Student: The target is a cytochrome c family protein from Alphaproteobacteria bacterium, with this sequence: MVKLGENRYQDHCAGCHGWNLEGQVNWHKRDQDGYLPAPPHDETGHTWHHPDKLLFEMTKYGIQVLAGGDYKTRMPAYEGTLSDDDIVAVLSYIKSQWPDKVIQIHNEQINQ
The binder to be changed, a 79-residue minibinder, starts as: MSEEARRIFRNLIRNARRQGFSPEELVALAVYRGDEEVAEELRPELSEEAYERAREGVRREREEGDPFIAQAAFDQFEI

Folding the sequences together gives this model.
Amino acid sequence: MVKLGENRYQDHCAGCHGWNLEGQVNWHKRDQDGYLPAPPHDETGHTWHHPDKLLFEMTKYGIQVLAGGDYKTRMPAYEGTLSDDDIVAVLSYIKSQWPDKVIQIHNEQINQ
Amino acid sequence: MSEEARRIFRNLIRNARRQGFSPEELVALAVYRGDEEVAEELRPELSEEAYERAREGVRREREEGDPFIAQAAFDQFEI
Repeated sequence: MVKLGENRYQDHCAGCHGWNLEGQVNWHKRDQDGYLPAPPHDETGHTWHHPDKLLFEMTKYGIQVLAGGDYKTRMPAYEGTLSDDDIVAVLSYIKSQWPDKVIQIHNEQINQ
Repeated sequence: MSEEARRIFRNLIRNARRQGFSPEELVALAVYRGDEEVAEELRPELSEEAYERAREGVRREREEGDPFIAQAAFDQFEI
């Protein structure tokens, strides 16, 4: 799962989110075109604030589908590009890179 | 996908509430998305004046590009 996820992350995610999950510079501010740079997927971002099911749904269907037509995002929906198993694998890889304390908080307090 | 998207959006709202989003922020998310059912469910959590202010703010944000709170609220879910 994690090894498959690492391969899929490198192929589909790392170009924007960083090979070390670090995200892009100034990721908290929209750029001149109105888009947020890719956030970190490590403990400094907000990925770990969301339960696994919501992370899966946002990755598969995209935040655009949830927010509506004028919301600006560069993050694609991965339905049709990654299988459900690939998405689970990517998210498992991302989570495996968090500090143990963050994984524990996610499991015990966030993931419902 | 419409029913599935609505189900997922309610999950997003539940998670937003758990994270401490204000009722105004929750209404803004629903109105921005155009989910009138969720917006009406949240309406009692605001005064009439606050609810109408949120709706107008979101309308301007969505239709005119005037910054308000809905995009910032959705940004917390951008991954």
All structures and outcomes here are computed, not measured: every verdict on binding is a prediction that rests on scoring a modelled interface. Take the binder's Phe77, in helix 5 near the C-terminus. How do you rate Phe77 to Val as a modification to the binder's binding?

Tutor: Harmful, most likely, and the predicted loss is large. In the starting design, Phe77 sits against the target's His50, Leu54 and Met58. Val77 touches only His50, where its backbone also forms a hydrogen bond. The likely reason is size: valine is too small to cover what the phenylalanine ring covers. The starting design remains the current lead.

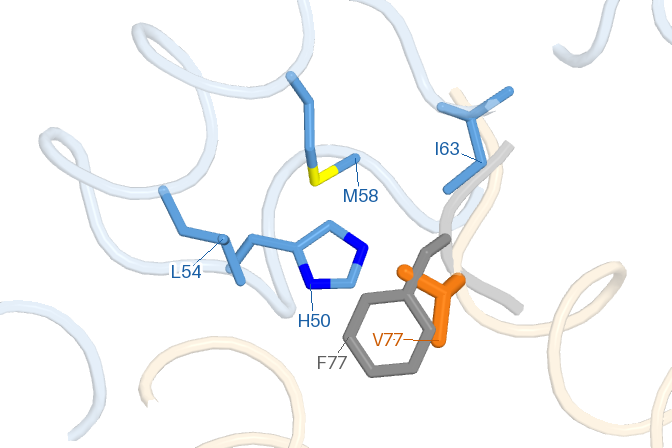
Phe77 to Val in close-up with the target's His50, Leu54, Met58 and Ile63; the old side chain is gray, the new one orange and the target's residues blue. Dashes in these pictures mark polar contacts in a single prediction; the text follows the consensus of the predictions, so the two can differ.

Student: Same position, different chemistry: Phe77 to Lys. True or false: this variant would outperform the current lead in binding the target?

Tutor: False; it is predicted to underperform by a wide margin. The ring's contacts with the target's His50, Leu54 and Met58 have no dependable replacement, because the model doesn't settle on a reliable placement for this variant. A plausible reason is that lysine puts a charge where a greasy ring had been resting on largely nonpolar neighbours. Phe77 stays.

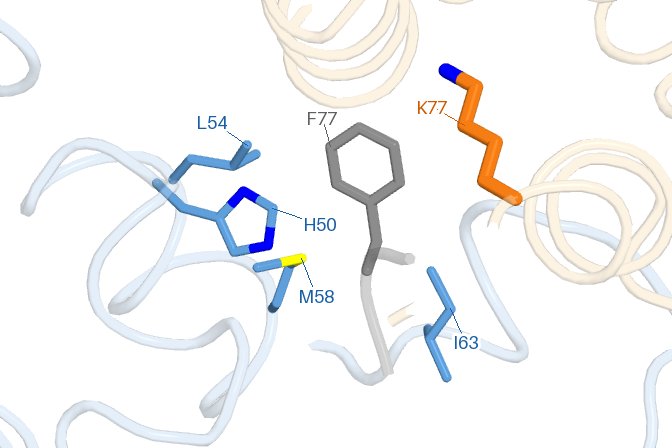
Phe77 to Lys, laid onto the earlier design's pose, near the target's His50, Leu54, Met58 and Ile63.

Student: Now to helix 1, and the binder's Asn15. Classify the effect of Asn15 to Phe on binding to the target: increased, decreased or unchanged?

Tutor: Decreased, by prediction, and strongly. Asn15 hydrogen-bonds to the target's His50 and rests against Pro51 and Leu54. Phe15 keeps the contacts with Pro51 and Leu54 but loses the hydrogen bond. I infer that a nonpolar ring is a poor trade for a polar side chain beside that histidine. The starting design is still the current lead.

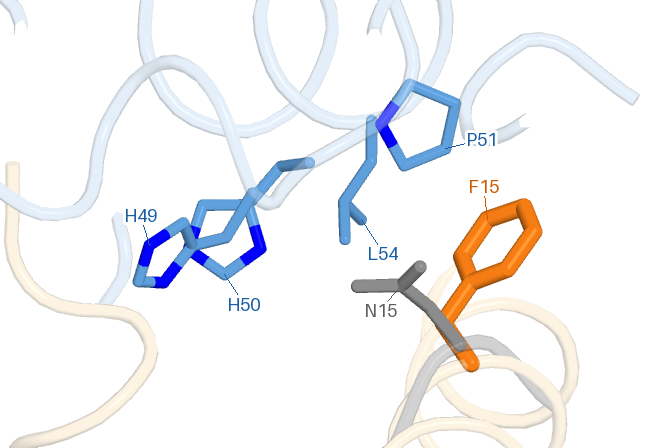
Asn15 to Phe, with the target's His49, His50, Pro51 and Leu54.

Student: The next variant makes two substitutions in the binder: Asn11 to Asp in helix 1 and Arg33 to Ala in helix 2. How is the thermodynamic favourability of binding affected by the pair?

Tutor: It is predicted to go up, by a clear margin. Asn11 hydrogen-bonds to the target's Glu57; Asp11 instead forms a salt bridge with the target's Lys53, though it also sits near Glu57, which has the same charge. Arg33 gives up more: its side chain bonds to the backbone of the target's Val65 and Leu66 and lies against Leu66, while Ala33 has only a slight contact with Leu66. Elsewhere, the binder's Phe9 now meets Leu66, Arg62 bonds to the backbone of Ala67, and the backbone of Gln76 bonds to His46. The new charge pairing may help, but the substitutions come together, so neither can claim the gain. Both carry forward into the new current lead.

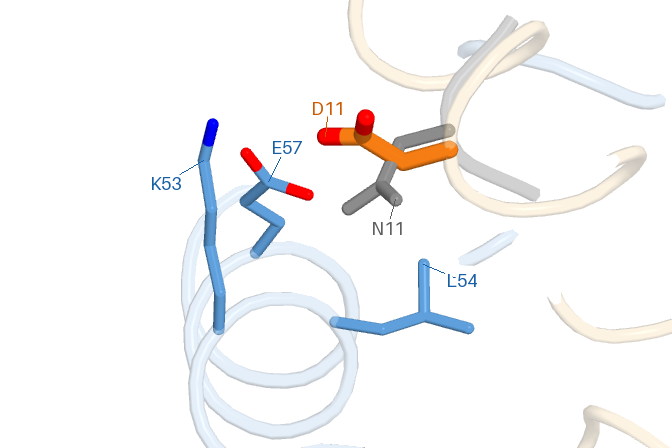
Asn11 to Asp, with the target's Lys53, Leu54 and Glu57.

Student: On that lead, the binder's Glu4, near the start of helix 1, has no steady contact with the target. How do you rate Glu4 to Arg?

Tutor: Beneficial, most likely, and plainly so. Arg4 hydrogen-bonds to the target's Tyr61 and lies against it, where Glu4 does nothing consistent. Arginine is long and polar, and its flat end group suits an aromatic neighbour, which probably explains the gain. This substitution stands alone, so the predicted credit is its own. The current lead now carries Arg4, Asp11 and Ala33.

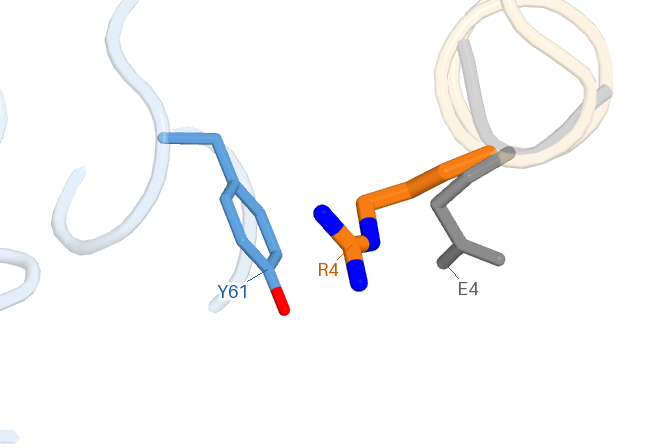
Glu4 to Arg, beside the target's Tyr61.

Student: Next is the binder's Glu78, in the loop that ends the chain. True or false: the Glu78 to His variant would outperform the current lead?

Tutor: False; the prediction is that it underperforms, by a plain margin. Glu78 touches the target's Leu36, its side chain hydrogen-bonds to Thr73, and its backbone bonds to His46. His78 touches Leu36 and Pro39 but makes neither bond. The lost hydrogen bonds are the likely cause, and Glu78 is kept.

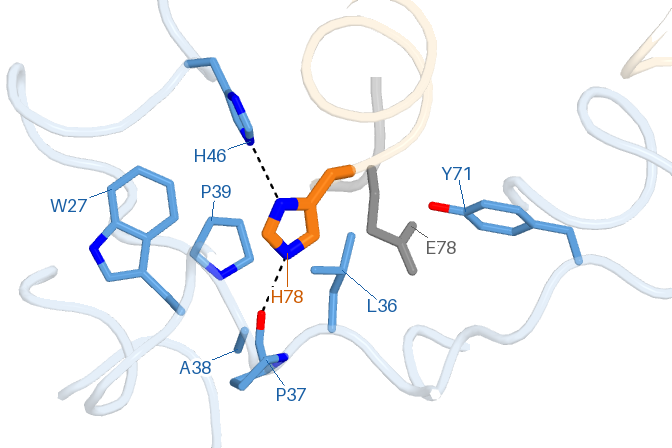
Glu78 to His, with the target's Leu36, Pro39, His46 and Tyr71 among the residues drawn.

Student: Suppose Glu78 to His is combined with Gln19 to Leu, in the binder's helix 1. Is the effect on binding increased, decreased or unchanged?

Tutor: Decreased, and the predicted drop is large. Gln19 uses its side chain to hydrogen-bond to the target's His50 and to the backbone of His49. Leu19 only rests against His49. His78 again touches Leu36 and Pro39 without the bonds Glu78 makes. Since His78 alone is predicted to cost less, Leu19 probably adds harm of its own, as leucine's side chain cannot hydrogen-bond. The current lead is unchanged.

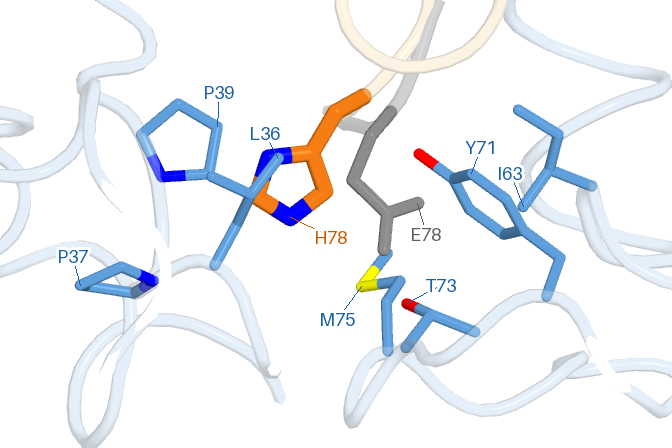
Glu78 to His, from the variant that also carries Gln19 to Leu, with the target's Leu36, Pro39, Tyr71 and Thr73 among the residues drawn.

Student: What if position 78 takes a positive charge, Glu78 to Arg? How is the thermodynamic favourability of binding affected?

Tutor: It is predicted to go down, steeply. Arg78 has plenty of contacts: its side chain bonds to the backbone of the target's Trp27 and Pro37, and it touches Leu36 and Pro39. The binder's Ile79 also gains Met75. Missing are the side-chain bond to Thr73 and the backbone bond to His46. It seems the new contacts don't make up for reversing the charge and losing those bonds. Glu78 stays.

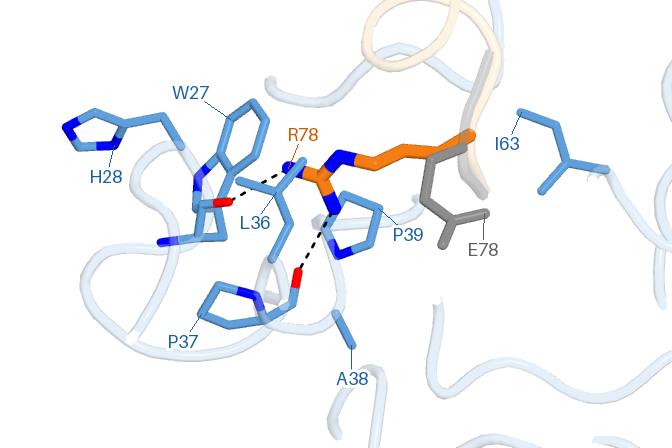
Glu78 to Arg, with the target's Trp27, Leu36, Pro37 and Pro39 among the residues drawn.

Student: Back to helix 5. How do you rate the binder's Phe74 to Ala?

Tutor: Harmful, most likely, with a large predicted loss. In the current lead, Phe74 touches the target's Ile63, Leu66, Ala67 and Tyr71. Ala74 reaches only Leu66 and Tyr71. The binder's Tyr32 picks up Tyr71, but Gln19 loses its hydrogen bond to His50. The simplest inference is that alanine is too small to fill the space the ring occupies. Phe74 stays.

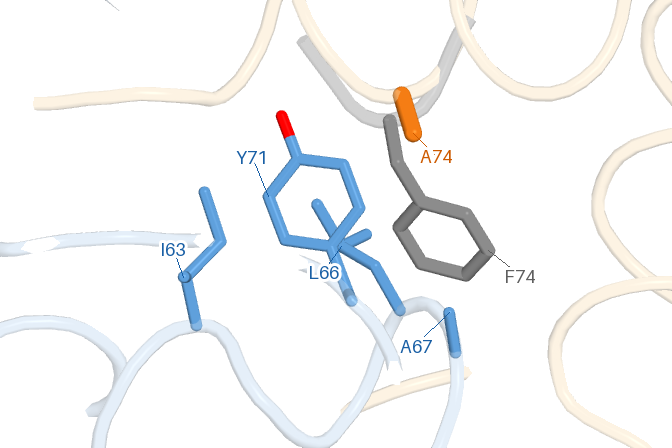
Phe74 to Ala, with the target's Ile63, Leu66, Ala67 and Tyr71.

Student: And Phe9 to Met, in the binder's helix 1: true or false, it would outperform the current lead?

Tutor: False; the two are predicted to tie. Phe9 rests against the target's Leu66, and so does Met9. The binder's Ala33 also comes into contact with Leu66. Both side chains are sizeable and nonpolar, so it makes sense that one can stand in for the other. With no predicted gain, Phe9 is retained.

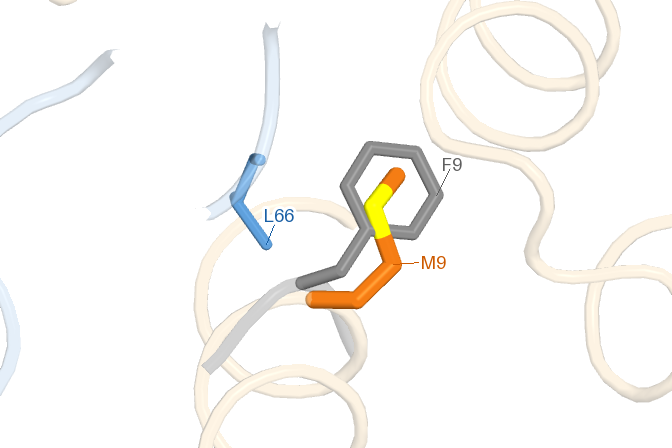
Phe9 to Met, beside the target's Leu66.

Student: Here are two histidines at once near the binder's C-terminus: Gln76 to His in helix 5 and Glu78 to His in the loop. Classify the effect on binding.

Tutor: Decreased, by a plain margin, according to the prediction. Gln76 contributes a backbone hydrogen bond to the target's His50. His76 keeps it, adds backbone and side-chain bonds to His46, and touches His46 and His49. His78 keeps Glu78's contact with Leu36 and its bond to Thr73, but not the backbone bond to His46. The binder's Ile79 also loses Leu55. The contacts are mixed and don't clearly explain the result, nor does this pair show which histidine costs more. Neither is adopted.

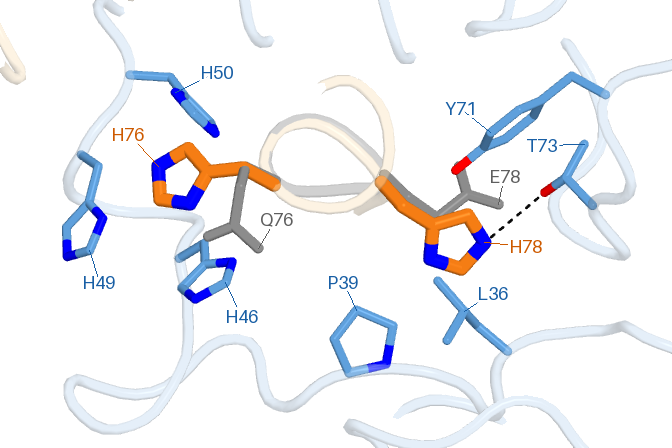
Gln76 to His and Glu78 to His, with the target's Leu36, His46, His49, His50 and Thr73 among the residues drawn.

Student: Another pair in the binder: Asn15 to Ala in helix 1 and Asp75 to Lys in helix 5. How is the thermodynamic favourability of binding affected?

Tutor: It is predicted to go down, by a lot. Asn15 has its bond to the target's His50 and its contacts with Pro51 and Leu54. Asp75 forms a salt bridge with Arg30, touches Leu36, and bonds to Tyr71 through both side chain and backbone. The variant has no trustworthy modelled placement, so there are no new contacts to compare. Lysine would set positive charge against Arg30, a likely problem, but the pair doesn't separate the two effects. Asn15 and Asp75 remain.

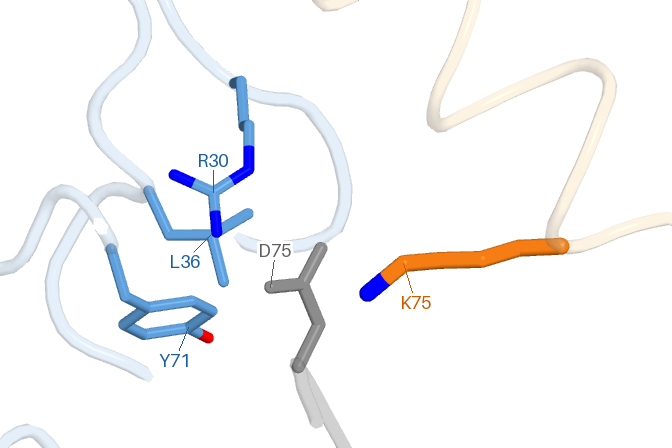
Asp75 to Lys, laid onto the earlier design's pose, with the target's Arg30, Leu36 and Tyr71.

Student: How do you rate Asn15 to Ser together with Gln76 to His?

Tutor: Neutral, most likely. Ser15 makes only faint contact with the target's His49, His50, Pro51 and Leu54, and it loses Asn15's hydrogen bond. His76 keeps the backbone bond to His50, adds a side-chain bond to His46, and touches His46 and His49. The binder's Gln19 gains contact with His49, while Glu78 loses its backbone bond to His46. Gains and losses may roughly cancel. The current lead keeps Asn15 and Gln76.

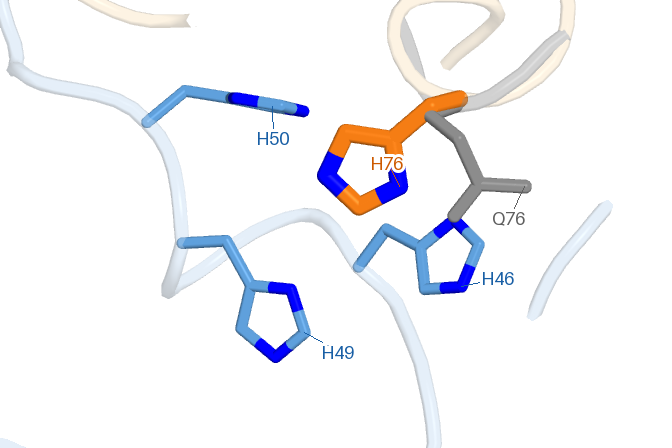
Gln76 to His, from the variant that also carries Asn15 to Ser, with the target's His46, His49 and His50.

Student: Then try Gln76 to His by itself. True or false: it would outperform the current lead?

Tutor: False; it is predicted to underperform, by a plain margin. His76 touches the target's His46 and keeps the backbone bond to His50, but it forms no side-chain bond to His46 this time. Glu78 again loses its backbone bond to His46. That loss also appears in the tied pair with Ser15, so it can't be the whole explanation, and the contacts don't supply the rest. Gln76 stays.

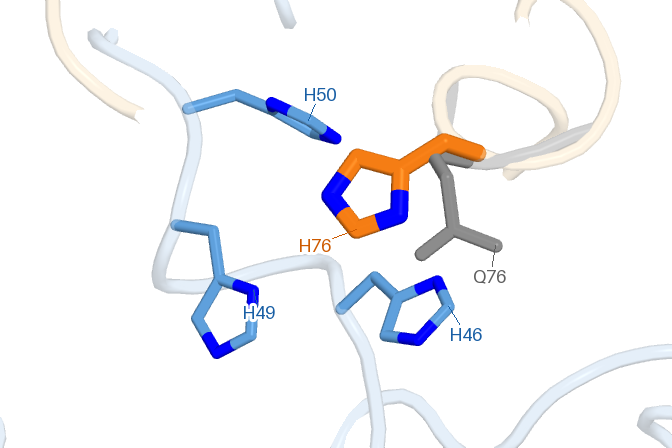
Gln76 to His as a single substitution, with the target's His46, His49 and His50.

Student: Position 78 could also take an aromatic ring. Is the effect of Glu78 to Phe increased, decreased or unchanged binding?

Tutor: Decreased, with a large predicted drop. Phe78 leaves the target's Leu36, His46 and Thr73 and rests against Ile63 instead. The binder's Asn15 gains a bond to the backbone of His49, but Phe9 loses Leu66. A nonpolar ring can't replace the side-chain hydrogen bond to Thr73, which is probably part of the cost. Glu78 holds its place.

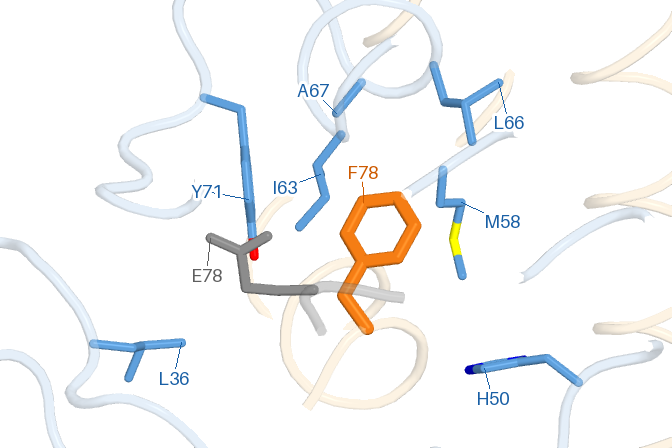
Glu78 to Phe, with the target's Leu36, Ile63, Leu66 and Tyr71 among the residues drawn.

Student: Next, Gln71 to Ile in the binder's helix 5, paired with Glu78 to His. How is the thermodynamic favourability of binding affected?

Tutor: It is predicted to go down, sharply. Gln71 lies against the target's Arg30 and Tyr71, and Glu78 has its usual contacts with Leu36, His46 and Thr73. The model gives no reliable placement for the variant, so what replaces them is unknown. His78 alone is predicted to cost less, which suggests that Ile71 adds to the harm, perhaps because it gives up a polar side chain beside Arg30. Neither substitution is kept.

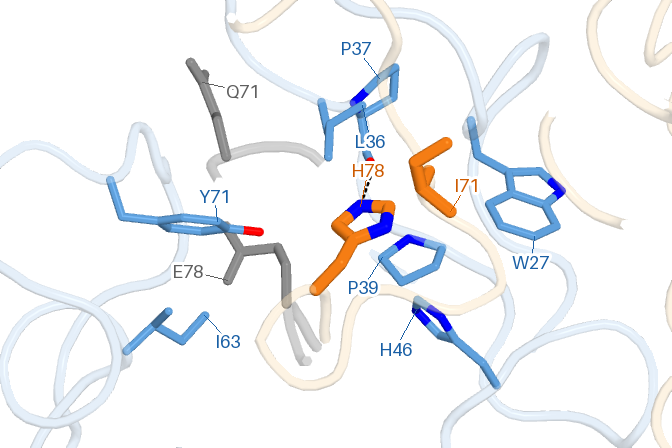
Gln71 to Ile and Glu78 to His, with the target's Leu36, His46, Ile63 and Tyr71 among the residues drawn.

Student: How do you rate Gln76 to Leu?

Tutor: Harmful, most likely, and by a large margin. Leu76 loses the backbone bond to the target's His50 and has only marginal contact with His50 and Met58. Other binder residues shift too: Arg4 loses its bond to Tyr61, Gln19 its bond to His50, and Arg62 its bond to the backbone of Ala67. Leu12 gains Leu54 and Asn15 gains the backbone of His49, apparently too little to compensate. A nonpolar side chain probably suits this histidine-rich patch poorly. Gln76 remains.

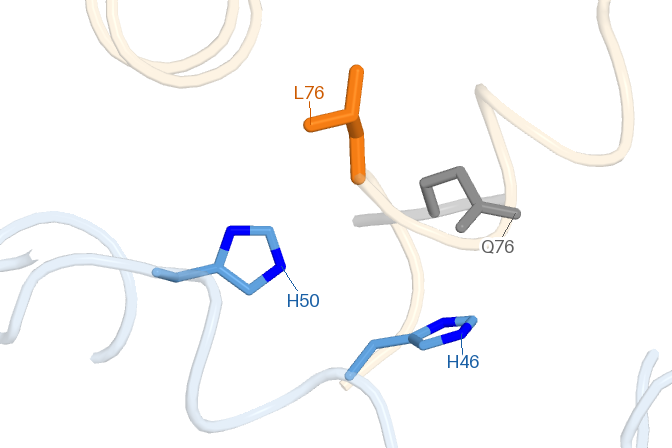
Gln76 to Leu, with the target's His46 and His50.

Student: In the binder's helix 1, take Ile8 to Ala. True or false: it would outperform the current lead?

Tutor: False; it is predicted to fall far short. Ile8 touches the target's Glu57, Tyr61 and Leu66, and Ala8 no longer reaches Tyr61. Arg4 swaps its bond to Tyr61 for a salt bridge with the target's Glu79, Arg62 loses the backbone of Ala67, and Phe74 loses Leu66. Phe77 does gain Met58. Alanine's smaller size is the likely root of the loss. Ile8 stays.

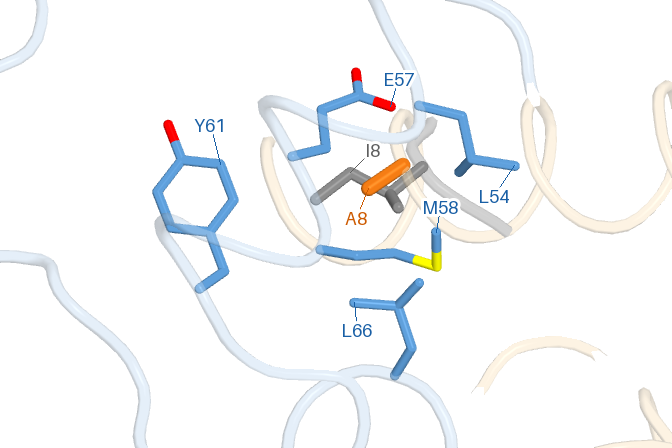
Ile8 to Ala, with the target's Leu54, Glu57, Met58, Tyr61 and Leu66.

Student: Consider Asn15 to Tyr in helix 1 with Arg62 to Leu in helix 4, both in the binder. Increased, decreased or unchanged?

Tutor: Decreased, by a plain predicted margin. Tyr15 keeps the target's Pro51 and Leu54 but loses the hydrogen bond to His50. Arg62 has a salt bridge with Asp70 and a bond to the backbone of Ala67, while Leu62 has only a trace of contact with Asp70. The binder's Leu12 also loses Leu66. Removing a positive charge beside Asp70 probably hurts, but the pair doesn't divide the blame. The current lead is unchanged.

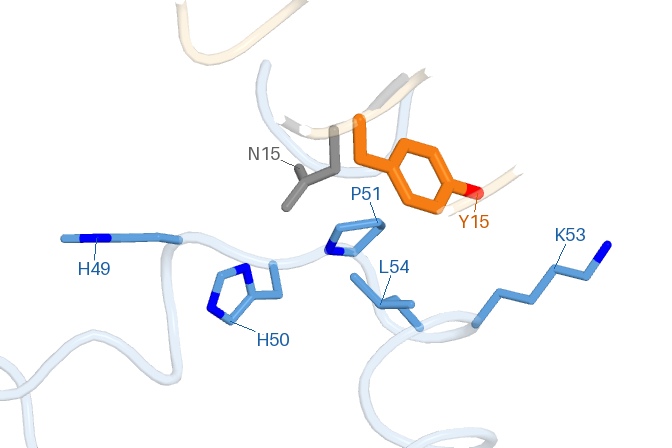
Asn15 to Tyr, with the target's His49, His50, Pro51, Lys53 and Leu54.

Student: So which design is best overall?

Tutor: The one carrying Glu4 to Arg, Asn11 to Asp and Arg33 to Ala, which is predicted to bind far better than the starting design. Its sequence is: MSERARRIFRDLIRNARRQGFSPEELVALAVYAGDEEVAEELRPELSEEAYERAREGVRREREEGDPFIAQAAFDQFEI

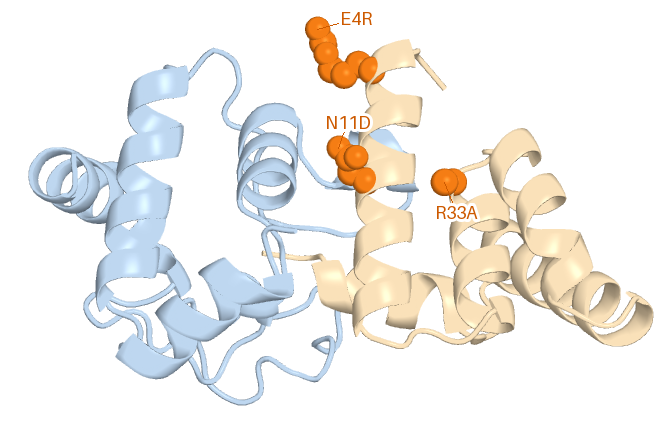
The whole final complex, with the target pale blue, the binder pale orange and the side chains that differ from the start shown as orange spheres.

Student: What does this target want from a binder?

Tutor: The predictions favor large nonpolar side chains at three binder positions: Phe77 against His50 and Leu54, Phe74 among Ile63, Leu66, Ala67 and Tyr71, and Ile8 by Tyr61 and Leu66. Trimming any of them is costly, as is a charge at 77. Position 9 is more forgiving, since Phe and Met tie against Leu66.

Around those contacts, polar groups need matching partners. Arg4 beside Tyr61 is the clearest single gain. Asp11 pairs with Lys53, though its benefit can't be separated from that of Ala33. Glu78 suits its place by Leu36, His46 and Thr73 better than His, Arg or Phe. Gln76 is preferred to His or Leu, although His ties when Ser15 comes with it. At position 15, Asn is the safe choice near His50: Phe does badly alone, and Ala and Tyr do poorly in pairs.

Gln19, Gln71, Arg62 and Asp75 look worth keeping for their contacts with the target's histidines, Arg30, Asp70 and Tyr71, but each is changed only alongside another residue, so that advice is less certain. What the predictions warn against is shrinking the buried nonpolar side chains, putting greasy ones where hydrogen bonds are made, and assuming that new contacts repay lost ones.